User: My target is GX480_00600, a UPF0342 protein from Clostridia.

Target sequence: MNLYDHAHNLARALKESSEYKGLLEAKKKLEADPKNKEMLLDFRRCQWEMEKAKAFRKEIDELTERRMSQLAELVSANPTIQNYLMAEFRFGQVMADIQKILSDAVSEWFKSAAEFVVEDEE

Starting minibinder: MSKKERKKIKKKFKKEYKKLSKLYNIISKRFDEASKEYKRMKKDPKADKKEIRFVFLRLAGRQRMPNELYSAIQNVVIKFMKDMSQ

Structure prediction before any mutation:
């Protein structure tokens, strides 16, 4: 079995996984009401802005914090959104595990590039 | 490829790699913090279910960011290696 046959087998296993099927079902329910999808997108934009501000040690104004709290309340209380987030999280862990397996297998390729950076900085 | 072009490619790579790596490490640590908090609260019979949902919102959001950043770093490395081989 060649390299691409193995890749297709992995893709098939992912497509058949309970995590992926659960994500698709939850996504369909989320998208059935555009208000739920828009609310989740607004929450994610706000969440990303706050995480970036914290990572760069920037102050977050009171209005943004209040908006985040309001969106978090609405999102946490919405069963359709919550089911989607849980399904997305579970599948995200599967994908993260696969990414790590693949990147570990070819780590020498990536290590060569990092060595160029380290060499020049010294 | 000329020495001038090679130096320019290395400078661009270093800048992009350093910025993305710093952000990845910061957000990855914040993901680990949320993961520990979520696990602790789920095991605590006295924990408020509403607060557990808020901790989960932080955990789920922080999962996406590290995965996307990791992919971006890999793409920067791949582009650097292609540019240097020409």

What is the site like?

Model: It is almost entirely helical. The target offers aromatic side chains, including Trp48, Phe56, Phe89 and Phe116, among charged ones such as Glu51, Lys54, Glu88 and Asp120. All structures and outcomes here are computed predictions, untested by experiment.

User: Call the best design so far the parent sequence, and carry mutations forward only when a mutant beats it. Would E37K, I52E and M81F tighten or loosen the binder's grip?

Model: Loosen it, by prediction. Binder Met81 rests on target Ala113, while Glu37 and Ile52 of the binder make no lasting contact. The mutant cannot be placed reliably, so the cause is unclear.

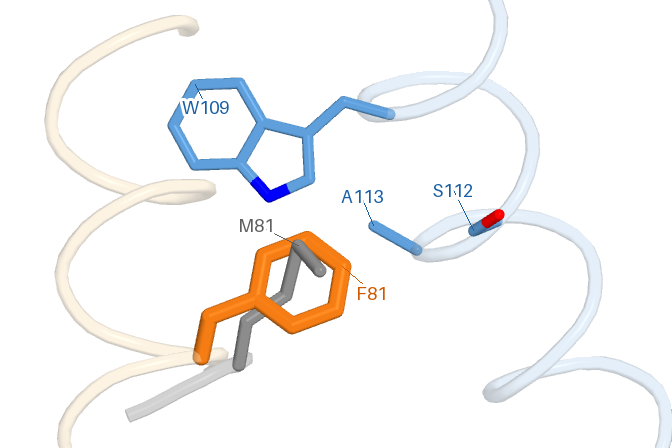
M81F near target Trp109, Ser112 and Ala113, with the old side chain gray, the new one orange and target residues blue. Each close-up shows one of several predicted models, with close polar atoms joined by dashes; the description keeps to bonds found in a majority of the models.

User: Does the L23E, F31I mutant lose or gain affinity?

Model: It loses a great deal of predicted affinity, and its placement is uncertain. In the parent sequence, Leu23 meets target Phe56 and Phe31 meets target Phe89. A charge beside one ring and a smaller side chain beside the other could both hurt.

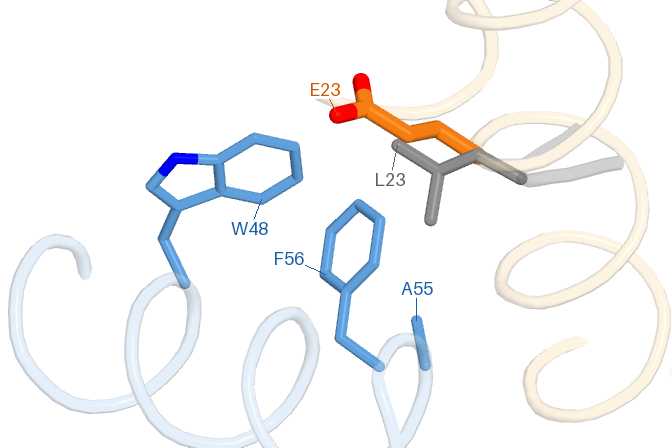
L23E with target Trp48, Ala55 and Phe56.

User: Suppose someone swaps in F31Y and F54L. Is that an upgrade?

Model: No, a predicted downgrade. Tyr31 keeps the contact with target Phe89, but where Phe54 covers target Ala72, Glu73 and Ser76, leucine only grazes Ala72. That patch may need a broad ring. Binder Lys10 also loses its salt bridge to target Asp120.

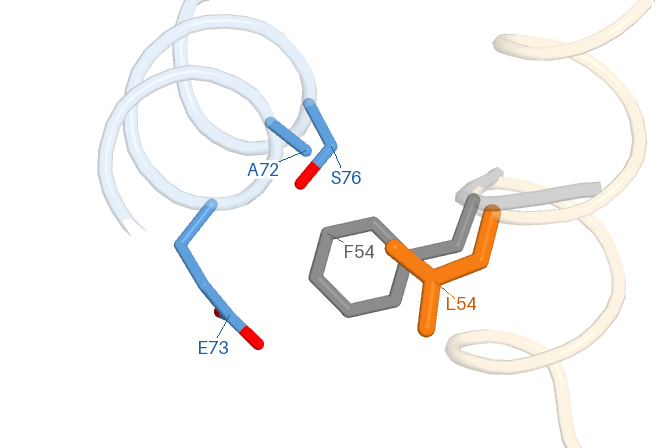
F54L beside target Ala72, Glu73 and Ser76.

User: I need a binder at least as good as the parent sequence. Does R30Q with R53L and Y70Q clear that bar?

Model: No, it is expected to fall far short. Originally, Arg30 pairs with target Glu51, Arg53 hydrogen-bonds to the backbone of target Ser76, and Tyr70 to target Ser103. No dependable arrangement emerges for the mutant, perhaps because these polar links are disrupted together.

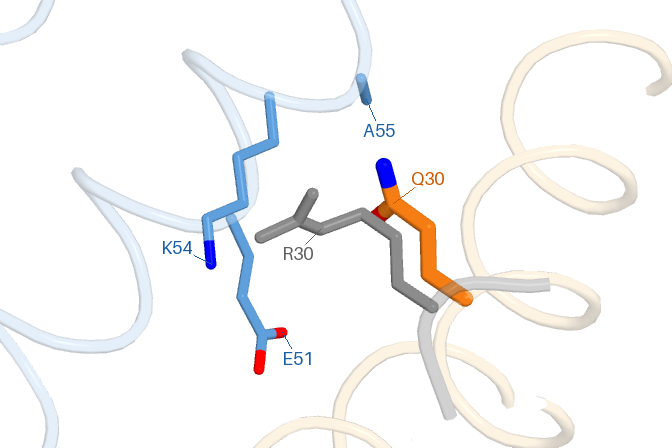
R30Q near target Glu51, Lys54 and Ala55.

User: Would K10H and I27M tighten or loosen the grip?

Model: Neither, the predictions suggest. His10 gives up the salt bridge to target Asp120 and just brushes Phe116, while binder position 27 trades target Trp48 for Glu51. Both original contacts appear replaceable.

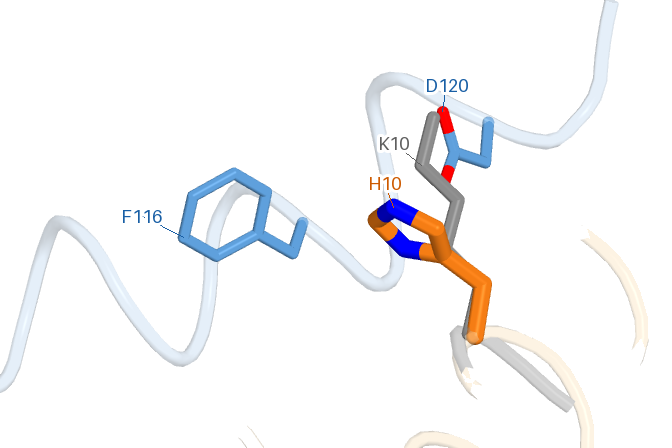
K10H with target Phe116 and Asp120.

User: Is affinity lost or gained with I26V and L59I?

Model: Lost, as modelled. Val26 still meets target Ala55, and Ile59 target Phe89, so these contacts do not explain it. Elsewhere, some packing is gained, but Lys10 loses its bridge to target Asp120 and Arg64 its packing against target Arg44.

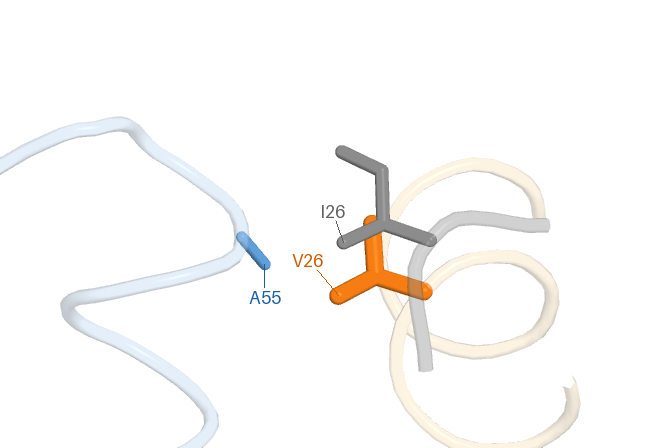
I26V beside target Ala55.

User: Would swapping in K14E and R64F be an upgrade?

Model: No, a computed downgrade, with no trustworthy bound structure. Binder Lys14 lies against target Val117 and Asp120, where glutamate could be repelled. Phenylalanine, meanwhile, cannot replace Arg64's salt bridge to target Glu88.

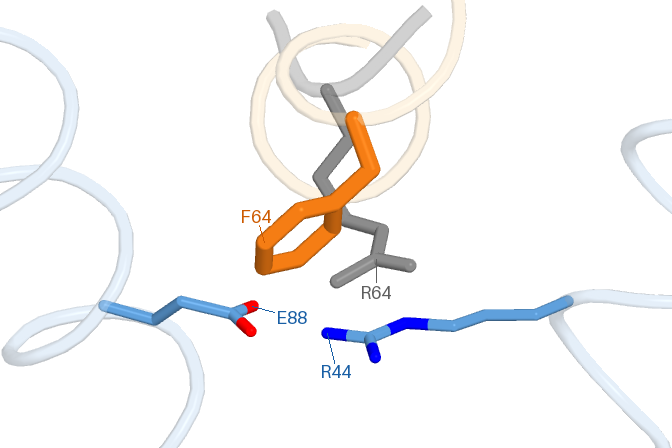
R64F with target Arg44 and Glu88.

User: Does the F54I, R62A mutant at least match the parent sequence?

Model: No, it is predicted to fall short. Ile54 merely skims target Ser76, leaving most of the phenylalanine's patch uncovered. Ala62 loses arginine's packing and salt bridge with target Glu51. Either loss could matter.

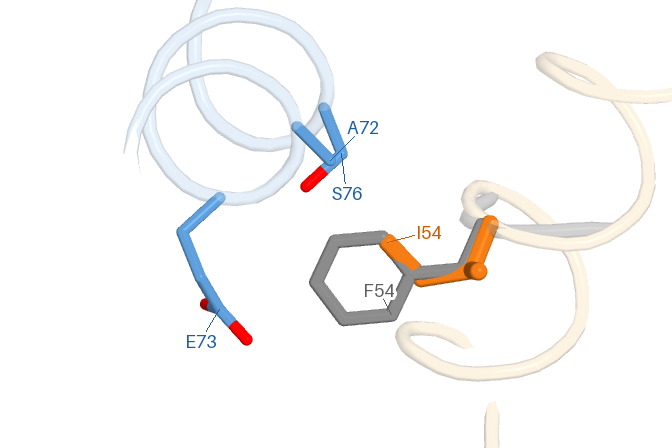
F54I near target Ala72, Glu73 and Ser76.

User: Do K14Y and Q63L tighten or loosen the hold?

Model: They loosen the modelled hold sharply, leaving the binder's position unresolved. Gln63 hydrogen-bonds to the target's Phe89 backbone and Gln93, which a leucine side chain cannot do. Tyr14 may also fit poorly where lysine meets target Val117 and Asp120.

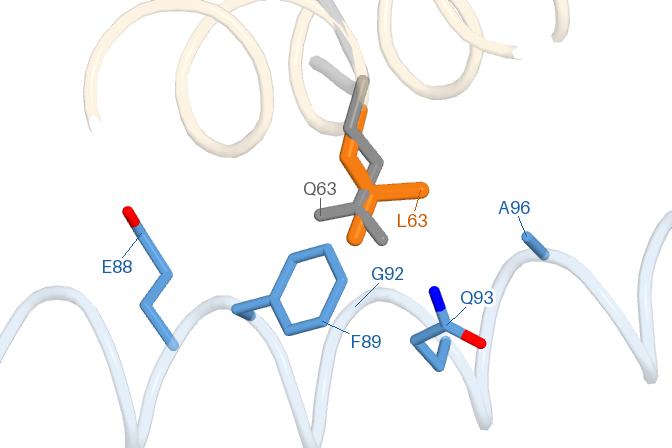
Q63L among target Glu88, Phe89, Gly92, Gln93 and Ala96.

User: Does I26F with F31Y lose or gain affinity?

Model: It gains a great deal of predicted affinity and becomes the parent sequence. Ile26 touches target Ala55, whereas Phe26 also reaches Lys54, plausibly lying along the lysine's hydrocarbon stem. Tyr31 exchanges packing on target Phe89 for light contact with Phe89 and Gln93. The wider reach at 26 is a possible cause, but neither mutation appears alone.

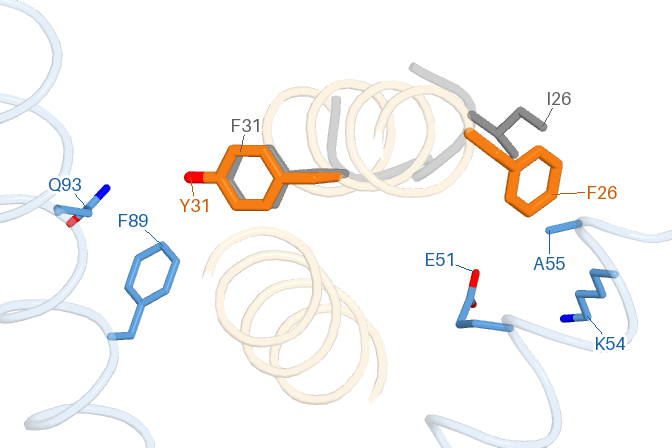
I26F and F31Y with target Glu51, Lys54, Ala55, Phe89 and Gln93.

User: Suppose A34T, K42L and M81F go in. An upgrade?

Model: Yes, a predicted upgrade, and all are carried forward. Binder positions 34 and 42 make no persistent target contact before or after. Met81 has none in this parent sequence either, and Phe81 only grazes target Ala113, Phe116 and Val117. The contacts hardly explain the gain.

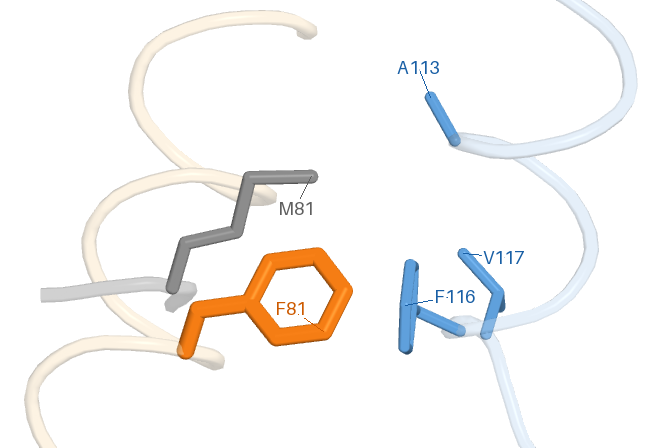
M81F near target Ala113, Phe116 and Val117.

User: Does Y31S with F56Y clear the new bar?

Model: No, its computed binding falls short. Ser31 no longer reaches target Phe89 or Gln93. Binder Phe56 spans target Leu85, Met86 and Phe89, but tyrosine keeps only Phe89, perhaps because its hydroxyl suits this greasy patch poorly.

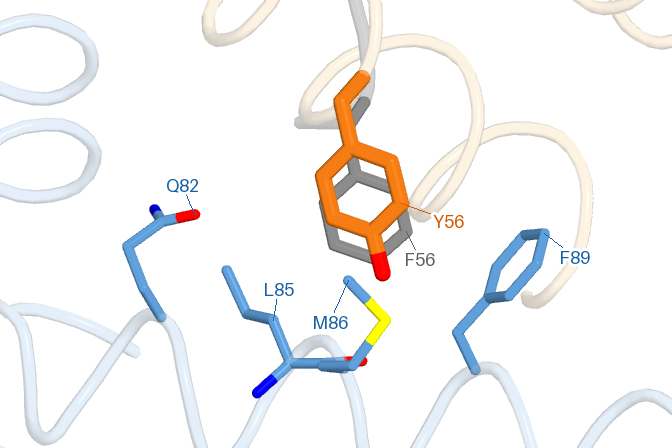
F56Y beside target Gln82, Leu85, Met86 and Phe89.

User: Would F13R and L59Y tighten or loosen the grip?

Model: Loosen it greatly, by prediction. Arg13 loses the phenylalanine's hydrophobic contact with target Val117, a plausible cost. Tyr59 still meets target Phe89 as leucine does, though its added bulk could contribute.

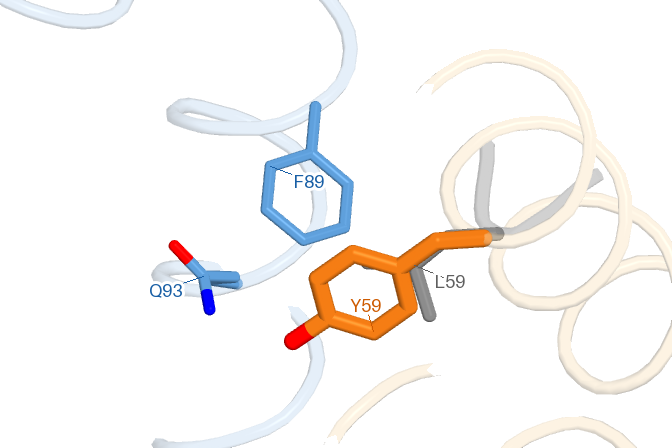
L59Y with target Phe89 and Gln93.

User: Does the L23W, F26K, R64Q mutant lose or gain affinity?

Model: It is expected to lose heavily. Lys26 abandons target Lys54 and Ala55 and sits near Arg57, where like charges probably repel. Trp23 keeps leucine's contacts with target Trp48, Lys52 and Phe56, adding Ala55. Gln64 leaves target Arg44 and only brushes Glu88.

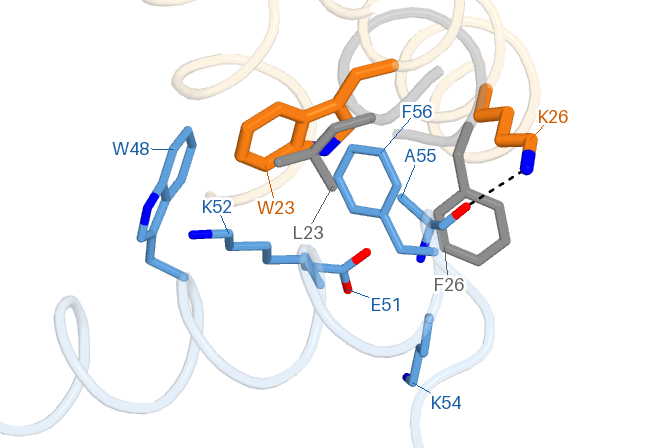
L23W and F26K with target Trp48, Glu51, Lys52, Lys54, Ala55 and Phe56.

User: Would K19A, M65I and F81N upgrade binding?

Model: No, they are a large modelled downgrade. Ala19 loses target Phe56, Ile65 keeps target Trp48 and Glu51 but drops Gln47, and Asn81 skims target Trp109 instead of Ala113, Phe116 and Val117. Shorter side chains seem to thin the packing in several places.

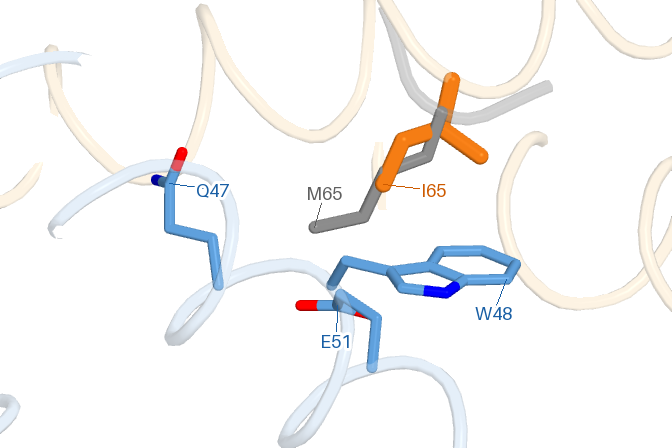
M65I near target Gln47, Trp48 and Glu51.

User: Is the K3I, F26Y mutant at least as good as the parent sequence?

Model: Yes, it is predicted to match it, so the parent sequence stays. Binder position 3 has no stable contact either way. Tyr26 covers target Lys54 and Ala55 as phenylalanine does, suggesting that either ring serves.

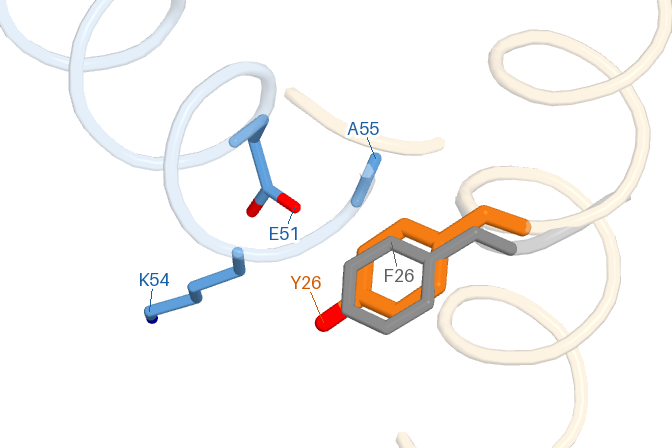
F26Y beside target Glu51, Lys54 and Ala55.

User: Do L23R and F54H make the grip tighter or looser?

Model: Far looser, as computed, with no reliable docking. Arginine brings charge to where Leu23 nestles against target Trp48, Lys52 and Phe56. Histidine is smaller and more polar than Phe54, and may cover target Ala72, Glu73 and Ser76 less well.

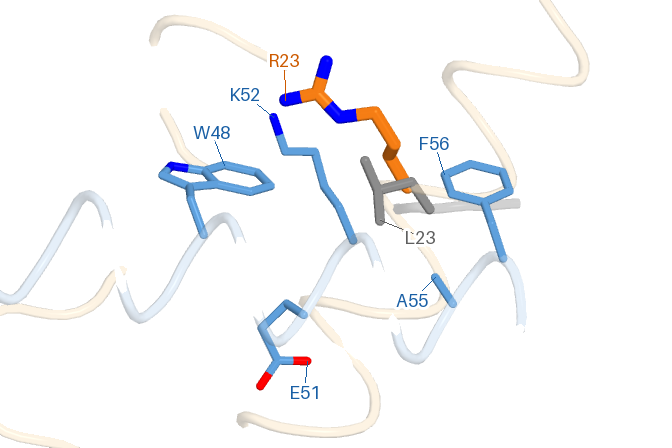
L23R, overlaid on the parent sequence's pose, with target Trp48, Glu51, Lys52, Ala55 and Phe56.

User: Is affinity lost or gained with K10I, I27V and F54L?

Model: Predicted affinity is lost. Ile10 drops a faint contact with target Asp120. Val27 loses target Trp48 and scarcely reaches Glu51. Leu54 keeps target Ala72 but not Glu73 or Ser76, again suggesting that leucine is too small here.

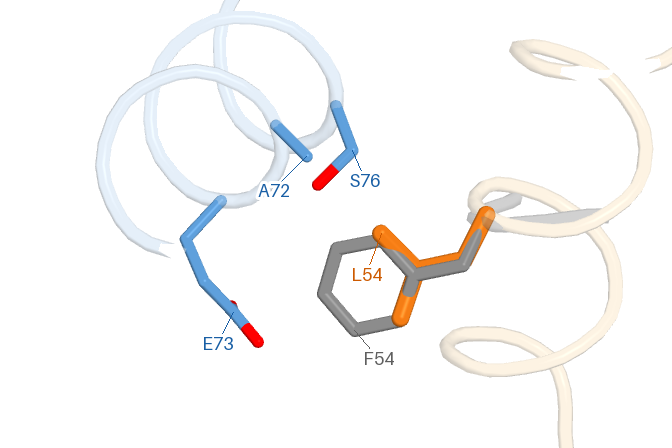
F54L with target Ala72, Glu73 and Ser76.

User: Suppose someone swaps in K46N and Q63R. Is that an upgrade?

Model: Yes, a predicted upgrade, and both are kept. Binder position 46, in a loop, has no regular target contact either way. Arg63 loses glutamine's hydrogen bond to the target's Phe89 backbone, but extends its packing from Phe89 and Gly92 to Gln93 and Ala96, and hydrogen-bonds to Gln93. Its long stem and polar tip may help, as may binder Tyr17's new contacts with target Ala114 and Val117.

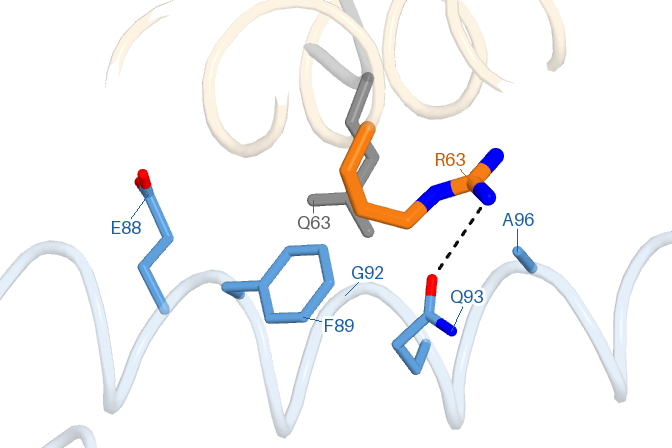
Q63R among target Glu88, Phe89, Gly92, Gln93 and Ala96.

User: Which design is best overall?

Model: The one carrying I26F, F31Y, A34T, K42L, K46N, Q63R and M81F. It is predicted to bind far better than the start, with a confidently modelled interface.

Final sequence: MSKKERKKIKKKFKKEYKKLSKLYNFISKRYDETSKEYKRMLKDPNADKKEIRFVFLRLAGRRRMPNELYSAIQNVVIKFFKDMSQ

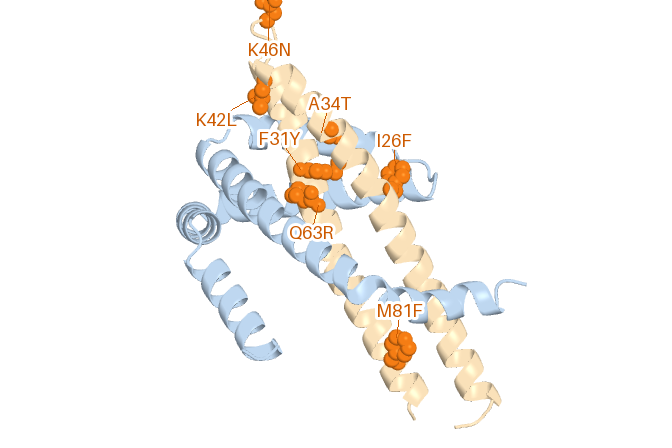
The final complex, with the target pale blue, the binder pale orange and side chains that differ from the start as orange spheres.

User: What does this target want from a binder?

Model: The mutations come in groups, so each preference is an inference. On the binder's first helix, the predictions favor phenylalanine or tyrosine at 26 against target Lys54 and Ala55, leucine at 23 near target Lys52, and phenylalanine at 13 on target Val117.

On the second helix, they favor Phe54 over target Ala72, Glu73 and Ser76, Phe56 on target Leu85, Met86 and Phe89, and Met65 across target Gln47, Trp48 and Glu51. Position 63 seems to suit a long hydrogen-bond donor such as arginine beside target Gln93, while Arg62 and Arg64 supply salt bridges to target Glu51 and Glu88.

They disfavor charge at binder positions 13, 23 and 26, smaller side chains at 54, and nonpolar replacements at 62, 63 and 64.